Target, a bacterial DGC domain protein: MTGQRSRKATLLYSCSGCSDVAQLANEVAVRLDHAGHAEMSCIAGVGGGVPGLVRKARSGRVIIAIDGCQMHCAEHCLKRADVRPDHHVRLYEKGLRKRRGRRYGEEDIEQVVDQVVTLINTLDH

Starting nanobody, numbered sequentially along the chain: QVQLQESGGGLVQAGGSLRLSCAASGSISSFNLVGWYRQAPGKLRELVAAITRSGSLIYADSVKGRFTISRDNAKNTVYLQMNSLKAEDTAVYYCNAARNSDRTRTNYWGQGTQVTVSS

Predicted starting complex, target first:
């Protein structure tokens, strides 16, 4: 399959709540955007019904939602906008659990970043 | 715009080694990810190894400790050193590069090179 394939960059939506796993989800999305692997978009705007942000979420681009815990806040916000993510990353399934008052370390963040880089590349096919 | 050309595949005995090369027609340092996928008959294509723009290395669990990905930016070439080859490594290996620019993600693929590991 020699050649070139193009699409709009993957959209990332992460939860950003108060727990350490929610903050990990947010940091993963920020790093992926800054490193040029995907485009982070505003989950709060989607949840709040901001028209331009909802329109972006409904645009048909590939979407990865990243949630830290079983509350699935990012997924829920997208569902309210009638958007189903193409893949839903759930950090608790990766052995990462909510811990109050503690932050995940650099190694934890980088492991998740690497896993999502792999996922983005796979979803290009 | 960018062309990828694989080389170095072939027939090898189990336990042996091969080194794959992927030559790019343009600068590989501008890609967000460069790497290798493989596909065996009747199976889905799977990631083998990749290098991110920041230099992070990613390996599939099945090849960790046996395969090494590297790049030479001056030669615009990506390498996959494959050691301790097993029959399960038999597949067509594809070079892949991905770039995000102007909110567009572009993937470039080579034609593939066959690796066959005999027992």
């Amino acid at each position: 399959m020699t050649g070139q394939r193009s699409r709009k960059a993957t959209l990332l939506y992460s939860c950003s709540g108060c727990s350490d796993v929610a903050q990990l989800a947010n940091e993963v999305a920020v790093r992926l955007d800054h490193a040029g692997h995907a485009e982070m978009s505003c989950i709060a705007g989607v949840g709040g019904g901001v028209p331009g942000l909802v329109r972006k979420a409904r645009s048909g681009r590939v979407i990865i939602a990243i949630d830290g815990c079983q509350m699935h806040c990012a997924e829920h916000c997208l569902k309210r906008a009638d958007v189903r993510p193409d893949h839903h990353v759930r950090l608790y399934e990766k052995g990462l659990r909510k811990r109050r008052g503690r932050r995940y370390g650099e190694e934890d963040i980088e492991q998740v970043v690497d896993q999502v880089v792999t996922l983005i590349n796979t979803l290009d096919h | 715009q960018v062309q990828l050309q694989e080389s170095g595949g072939g027939l090898v005995q189990a336990g042996g080694s091969l080194r794959l090369s992927c030559a790019a027609s343009g600068s590989i340092s501008s890609f967000n990810l460069v790497g290798w996928y493989r596909q065996a008959p009747g199976k889905l294509r799977e990631l083998v190894a990749a290098i991110t723009r920041s230099g992070s290395l990613i390996y599939a669990d099945s090849v960790k400790g046996r395969f090494t990905i590297s790049r030479d930016n001056a030669k615009n070439t990506v390498y996959l050193q494959m050691n301790s080859l097993k029959a399960e490594d038999t597949a067509v290996y594809y070079c892949n590069a991905a770039r995000n620019s102007d909110r567009t993600r572009t993937n470039y693929w080579g034609q593939g090179t066959q690796v066959t590991v005999s027992s």

None of these binders has been made or assayed, and all structures and effects on binding are computed predictions.

## Variant 1: L33M

The CDR1 edit L33M is predicted to impair binding relative to the starting design, which remains the reference. Leucine here rests against target N121, whereas the methionine variant cannot be placed on the target with confidence. A longer, more flexible side chain may fit this spot less well than a compact, branched one.

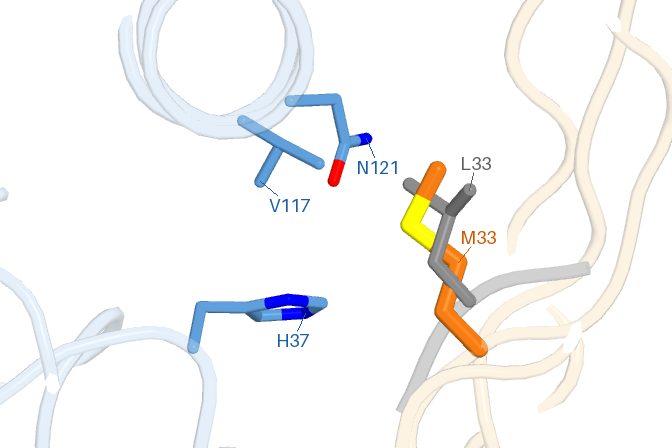
Binder edit L33M near target H37, V117 and N121, with the old side chain in gray, the new one in orange and target residues in blue. In every panel, a dashed line is a polar contact in that particular model; some don't hold up in repeat predictions, and the text doesn't count them.

## Variant 2: N100V

N100V, in CDR3, is expected to enhance affinity. Asparagine lies against target G36 and H37 and hydrogen-bonds to their backbone, while valine keeps only the packing with G36. Those hydrogen bonds may do little to repay the cost of removing water from an amide, making a small nonpolar group the better fit. This variant becomes the reference.

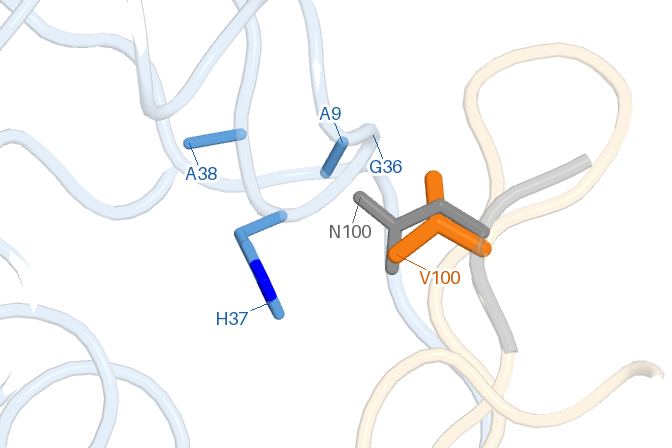
Binder edit N100V beside target A9, G36, H37 and A38.

## Variant 3: S56E

With S56E in CDR2, the modelled interaction gets much weaker, and the edit is dropped. Serine only grazes target E110 and D114, and glutamate leaves the binder without a reliable placement. Repulsion is a likely cause, since the edit brings a negative charge close to these acidic residues.

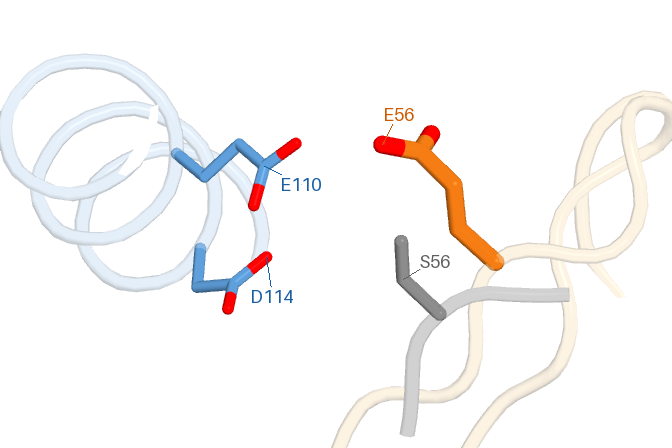
Binder edit S56E with target E110 and D114.

## Variant 4: L33I and I58L

Pairing L33I in CDR1 with I58L in CDR2 is predicted to be neutral. Binder residue 33 keeps its contact with target N121 but leaves V117, and binder residue 58 stays against target D114 and V117 but leaves T118. Binder Y37 gains a hydrogen bond to the backbone of target N121 as binder N96 loses its bond to that residue. These isomer swaps seem to preserve enough hydrophobic packing, but neither is kept.

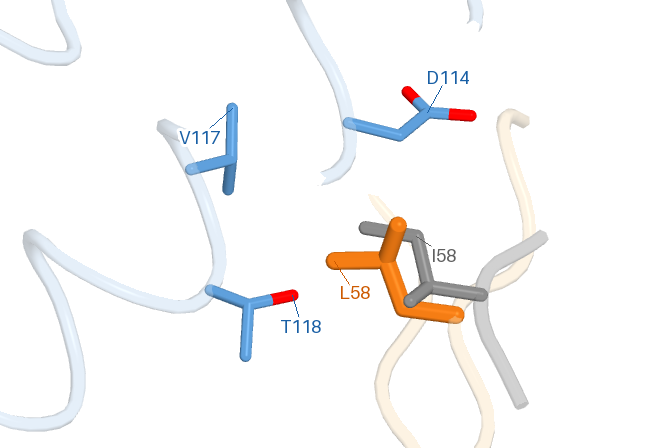
Binder edit I58L next to target D114, V117 and T118.

## Variant 5: N107P

The CDR3 edit N107P is expected to leave affinity about the same, so the reference stands. Asparagine makes a backbone hydrogen bond with target R5 and also bonds to D124. Proline pairs with the backbone of target Q4 instead and lies against Q4 and D124. Several contacts elsewhere disappear, including the backbone bond from binder W109 to target G3, which suggests that the exact arrangement along the target's N-terminus matters little.

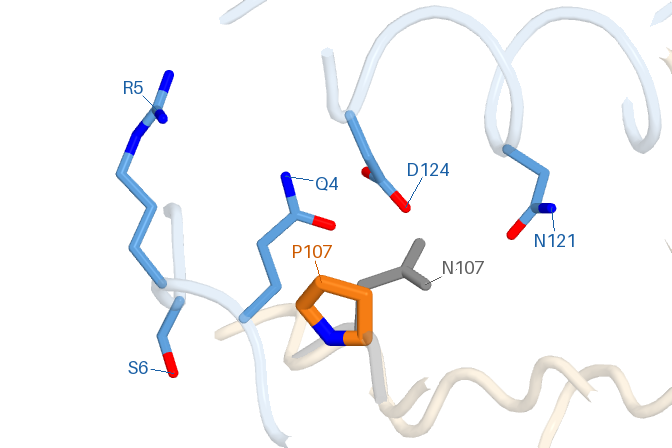
Binder edit N107P among target Q4, R5, S6, N121 and D124.

## Variant 6: N107Q and Y108I

Predicted binding is essentially unchanged by N107Q and Y108I together, and neither CDR3 edit is retained. Glutamine keeps the backbone pairing with target R5 and touches D124 without hydrogen-bonding to it. Isoleucine meets target Q4 as tyrosine does, so that contact appears not to need a ring. Elsewhere, binder N32, N96 and R105 lose hydrogen bonds, perhaps offset by added packing from binder N32 and V100.

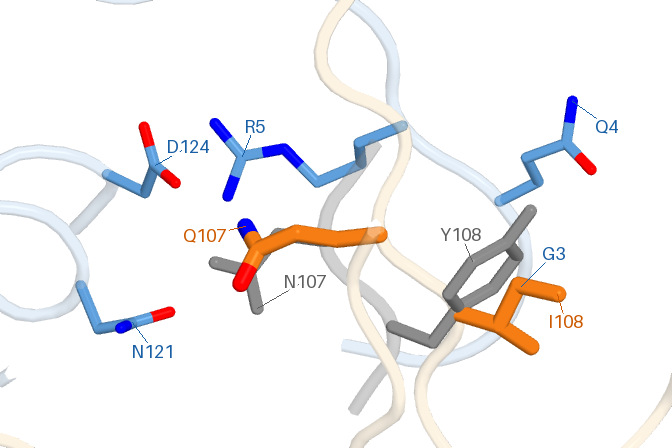
Binder edits N107Q and Y108I with target G3, Q4, R5, N121 and D124.

## Variant 7: N32T and R105W

Combining N32T in CDR1 with R105W in CDR3 is predicted to improve binding, and both edits enter the reference. Arginine forms a salt bridge with target D124 but also sits near the like charge of target R7. Tryptophan keeps a hydrogen bond to the backbone of target H37 and covers V117, I120 and N121 on the target helix. Threonine gives up asparagine's bonds to the backbone of target A35 and G36 and makes only glancing contact.

The binder also shifts, bringing its L33, Y37 and T52 against target T118, T122 and D114, respectively. Burial of a large ring on a partly hydrophobic helix face is a plausible source of the gain, although this variant cannot separate the two edits.

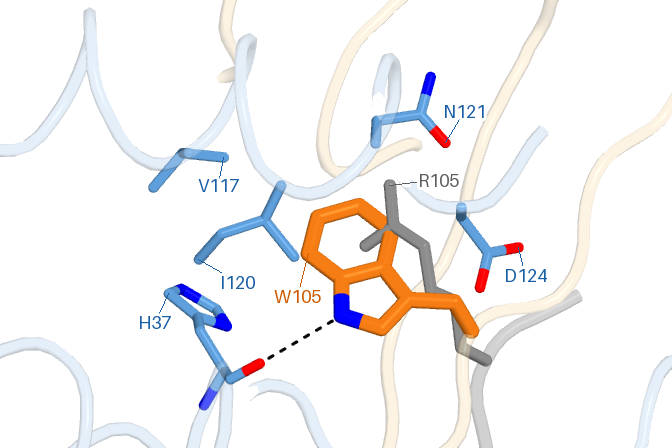
Binder edit R105W, with the old binder laid onto the new pose, near target H37, V117, I120, N121 and D124.

## Variant 8: A98S

A98S, in CDR3, is predicted to be strongly deleterious and is discarded. Alanine scarcely reaches target N121, while serine hydrogen-bonds to it, and binder W105 gains packing with target H37. These added contacts do not explain the loss, though burying a hydroxyl here may cost more than its bond returns.

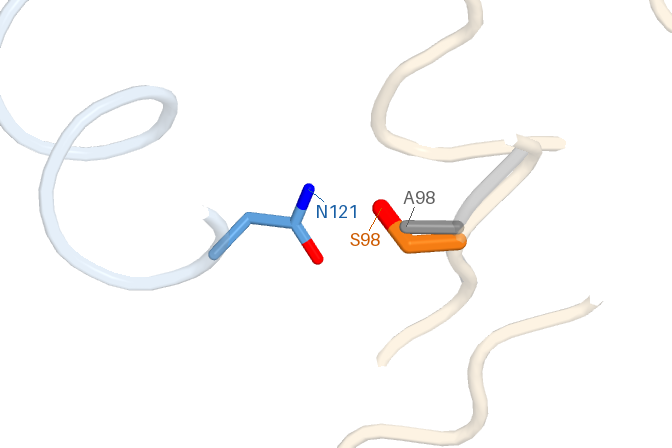
Binder edit A98S beside target N121.

## Variant 9: A98G and T106V

Together, the CDR3 edits A98G and T106V are expected to reduce affinity sharply. In the reference, which is retained, alanine lightly touches target N121 and threonine brushes target Q4. The variant yields no dependable model of the complex. Glycine could loosen the base of the loop, and a need for alanine would agree with A98S, but the valine may also contribute.

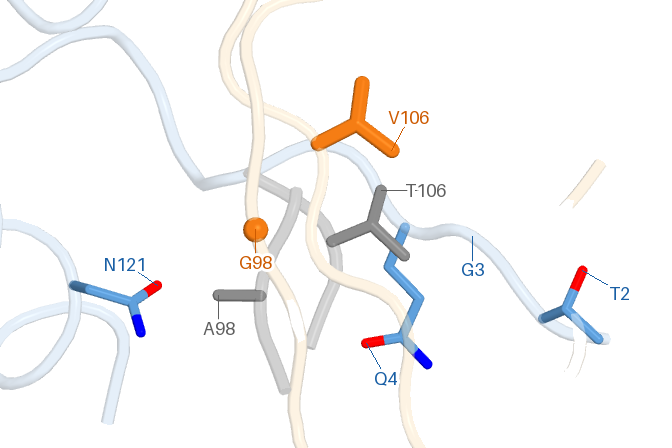
Binder edits T106V and A98G with target T2, G3, Q4 and N121.

## Variant 10: L33K

The modelled interaction gets far weaker with the CDR1 edit L33K, which is not kept. Leucine now sits against target V117, T118 and N121, and with lysine no convincing binding arrangement emerges. This uncharged patch offers no acidic partner for the amine. As with methionine, a long, flexible chain also seems a poor match.

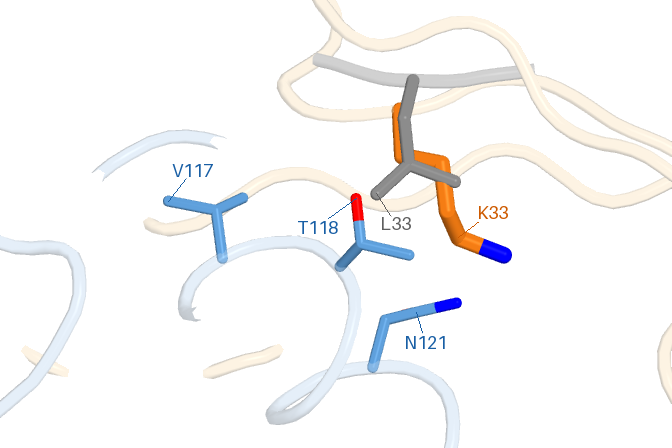
Binder edit L33K facing target V117, T118 and N121.

## Variant 11: I58F and R103H

I58F in CDR2 plus R103H in CDR3 is predicted to impair binding severely, leaving the reference unchanged. Arginine forms a salt bridge with target D33 and hydrogen-bonds to the backbone of target D33, G36 and A38. The shorter, mostly neutral histidine makes only a backbone bond with target A9. Phenylalanine adds target D114 to isoleucine's contacts with Q115 and T118, while binder L47 moves from target T118 to T122. The lost arginine network is a likely cause, but the bulkier ring may share responsibility.

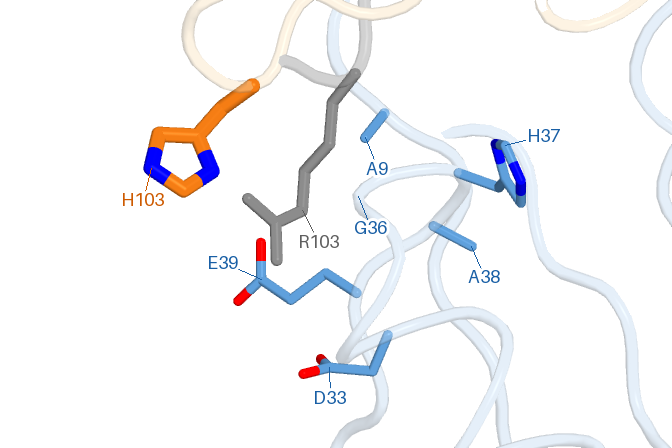
Binder edit R103H near target A9, D33 and G36 through E39.

## Variant 12: W105I

A large reduction in affinity is expected from W105I in CDR3, so tryptophan stays. Its ring spans target V117, I120 and N121, and the residue hydrogen-bonds to the backbone of target H37. With isoleucine, the binder's position becomes uncertain. Hydrophobicity alone thus appears insufficient, and the site probably favors the breadth of the indole, perhaps along with its hydrogen-bond donor.

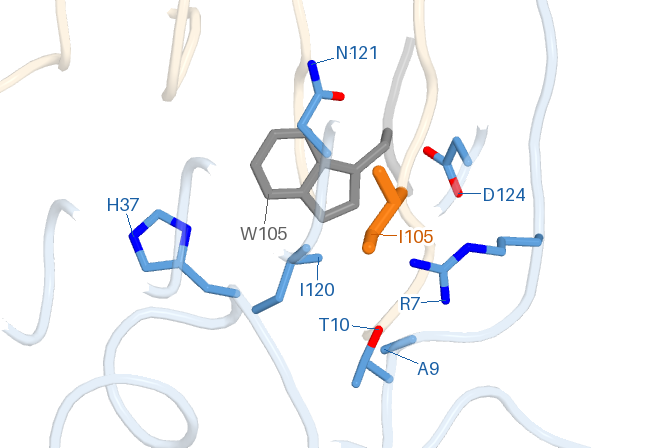
Binder edit W105I among target R7, A9, T10, H37, I120, N121 and D124.

## Variant 13: N107K

In CDR3, N107K is predicted to be neutral and is not carried forward. Asparagine at this stage hydrogen-bonds to target N121. Lysine lies along that residue, bonds to its backbone and pairs with the backbone of target Q4. Any benefit may be cancelled as binder L33 loses contact with target V117 and binder Y37 with target H125.

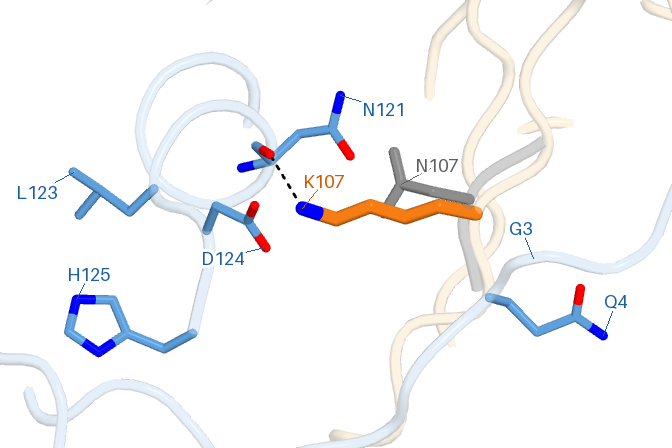
Binder edit N107K with target G3, Q4, N121 and L123 through H125.

## Variant 14: S54D

The CDR2 edit S54D makes the modelled interaction much weaker and is rejected. Serine hydrogen-bonds to target D114, whereas aspartate finds no lasting partner. Neighboring binder residues S56 and I58 also lose contact with target D114 and Q115, respectively. Replacing a hydroxyl with a carboxylate probably pushes the loop away from the acidic surface, consistent with S56E.

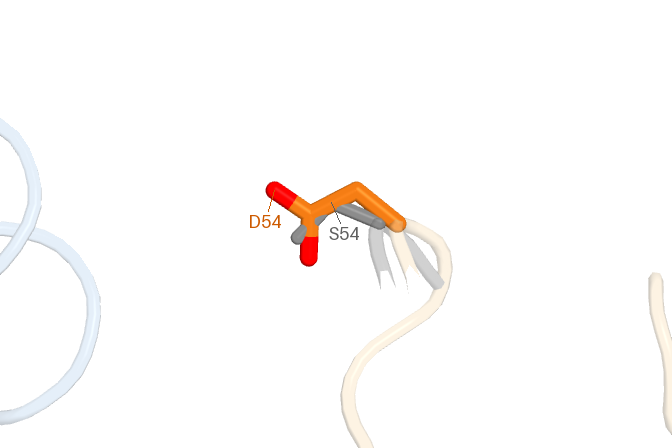
Binder edit S54D, with the old binder laid onto the new pose and no target residue close enough to draw.

## Variant 15: L33V and T104I

L33V in CDR1 with T104I in CDR3 is predicted to be beneficial, and this variant becomes the reference. Valine keeps leucine's contact with target N121 but gives up V117 and T118. Isoleucine just reaches target R7, whereas threonine has no persistent contact, and binder Y37 loses its hydrogen bond to target N121. The contacts do not account for the gain, and neither edit can be credited alone.

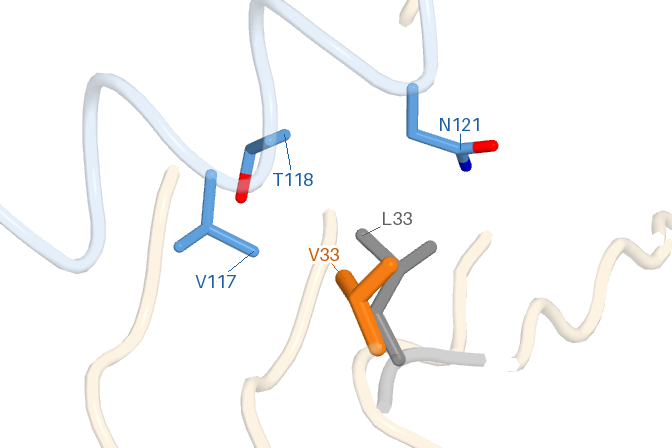
Binder edit L33V beside target V117, T118 and N121.

## Variant 16: N107H

Little change in affinity is expected from N107H in CDR3, and the reference keeps asparagine. That residue hydrogen-bonds to target N121 and H125. Histidine bonds to target N121 and D124 and rests against both, as well as R5 and H125. The added packing brings no predicted advantage, in keeping with a position that seems to accept quite different side chains.

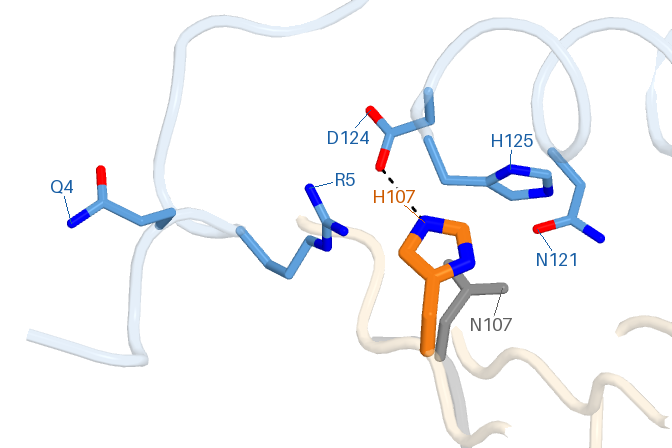
Binder edit N107H among target Q4, R5, N121, D124 and H125.

## Variant 17: S54T and R103V

Introducing S54T in CDR2 and R103V in CDR3 is predicted to be highly deleterious, and both are dropped. Threonine only skims target D114, losing the hydrogen bond that serine makes. Valine forms just a backbone bond with target A9, in place of arginine's salt bridge to target D33 and contacts with G36, A38 and E39. Either loss could explain the result, and new packing by binder T32, V33 and V100 apparently does not compensate.

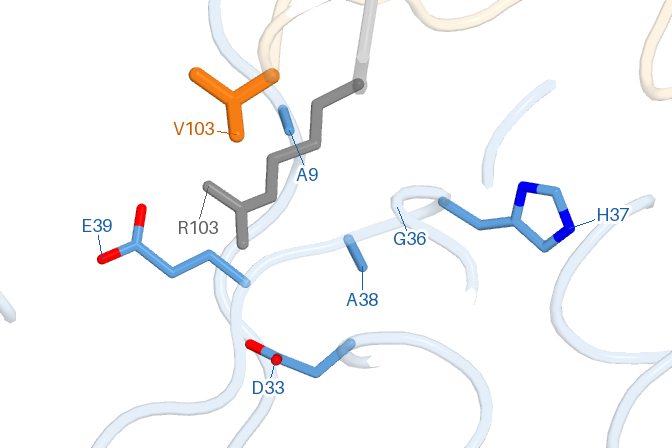
Binder edit R103V with target A9, D33 and G36 through E39.

## Variant 18: R103K and N107Q

The CDR3 pair R103K and N107Q is expected to reduce affinity, so the reference holds. Lysine preserves the salt bridge to target D33 and the backbone bond with G36, but lacks arginine's contacts with target A38. Glutamine still bonds to target N121 and trades the bond to H125 for backbone pairing with R5, while binder W109 also loses target H125.

Because N107Q is tolerated in variant 6, lysine is the likelier cause, though that comparison involves a different reference. Its charge may replace only part of what arginine's guanidinium group provides.

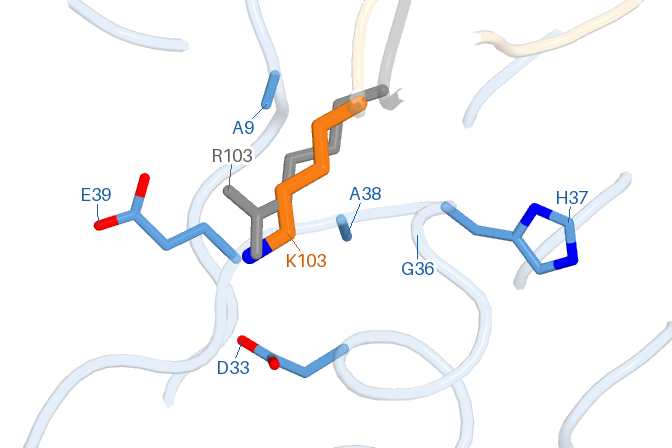
Binder edit R103K next to target A9, D33 and G36 through E39.

## Final design and target preferences

The best design is variant 15, which carries N32T, L33V, N100V, T104I and R105W. It is predicted to bind far better than the starting design, with moderate confidence in the modelled interface.

Final sequence: QVQLQESGGGLVQAGGSLRLSCAASGSISSFTVVGWYRQAPGKLRELVAAITRSGSLIYADSVKGRFTISRDNAKNTVYLQMNSLKAEDTAVYYCNAARVSDRIWTNYWGQGTQVTVSS

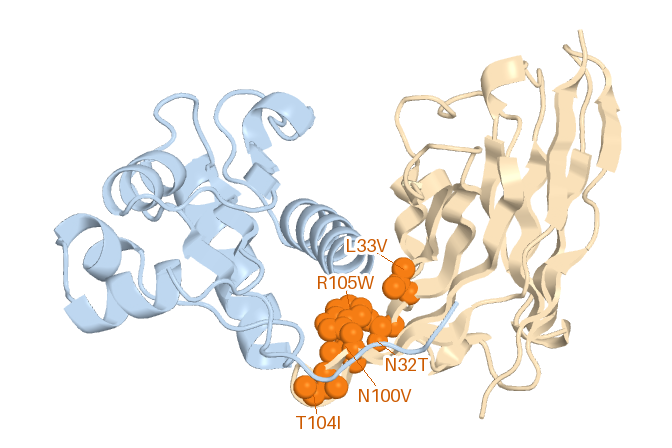
The whole final complex, with the target in pale blue, the binder in pale orange and side chains that differ from the start as orange spheres.

The predictions favor a binder that covers the target helix around V117 to T122 with aromatic and compact aliphatic side chains. Tryptophan suits binder position 105, where isoleucine is far poorer, and binder Y37, L47 and I58 extend the covered surface. Binder position 33 appears to prefer a branched hydrophobic residue to methionine or lysine. Alanine is favored at binder position 98, and valine over asparagine at 100.

Polar contacts flank this surface. Binder T52, S54 and S56 hydrogen-bond to target D114, and the predictions favor keeping these small hydroxyl residues and avoiding acidic ones at 54 and 56. Arginine appears best at binder position 103, where it engages both target D33 and the nearby loop backbone, although every replacement comes with a second edit. Binder position 107 tolerates varied chemistry without predicted gain. Extra contacts alone are a poor guide to predicted affinity, as A98S and N107H show.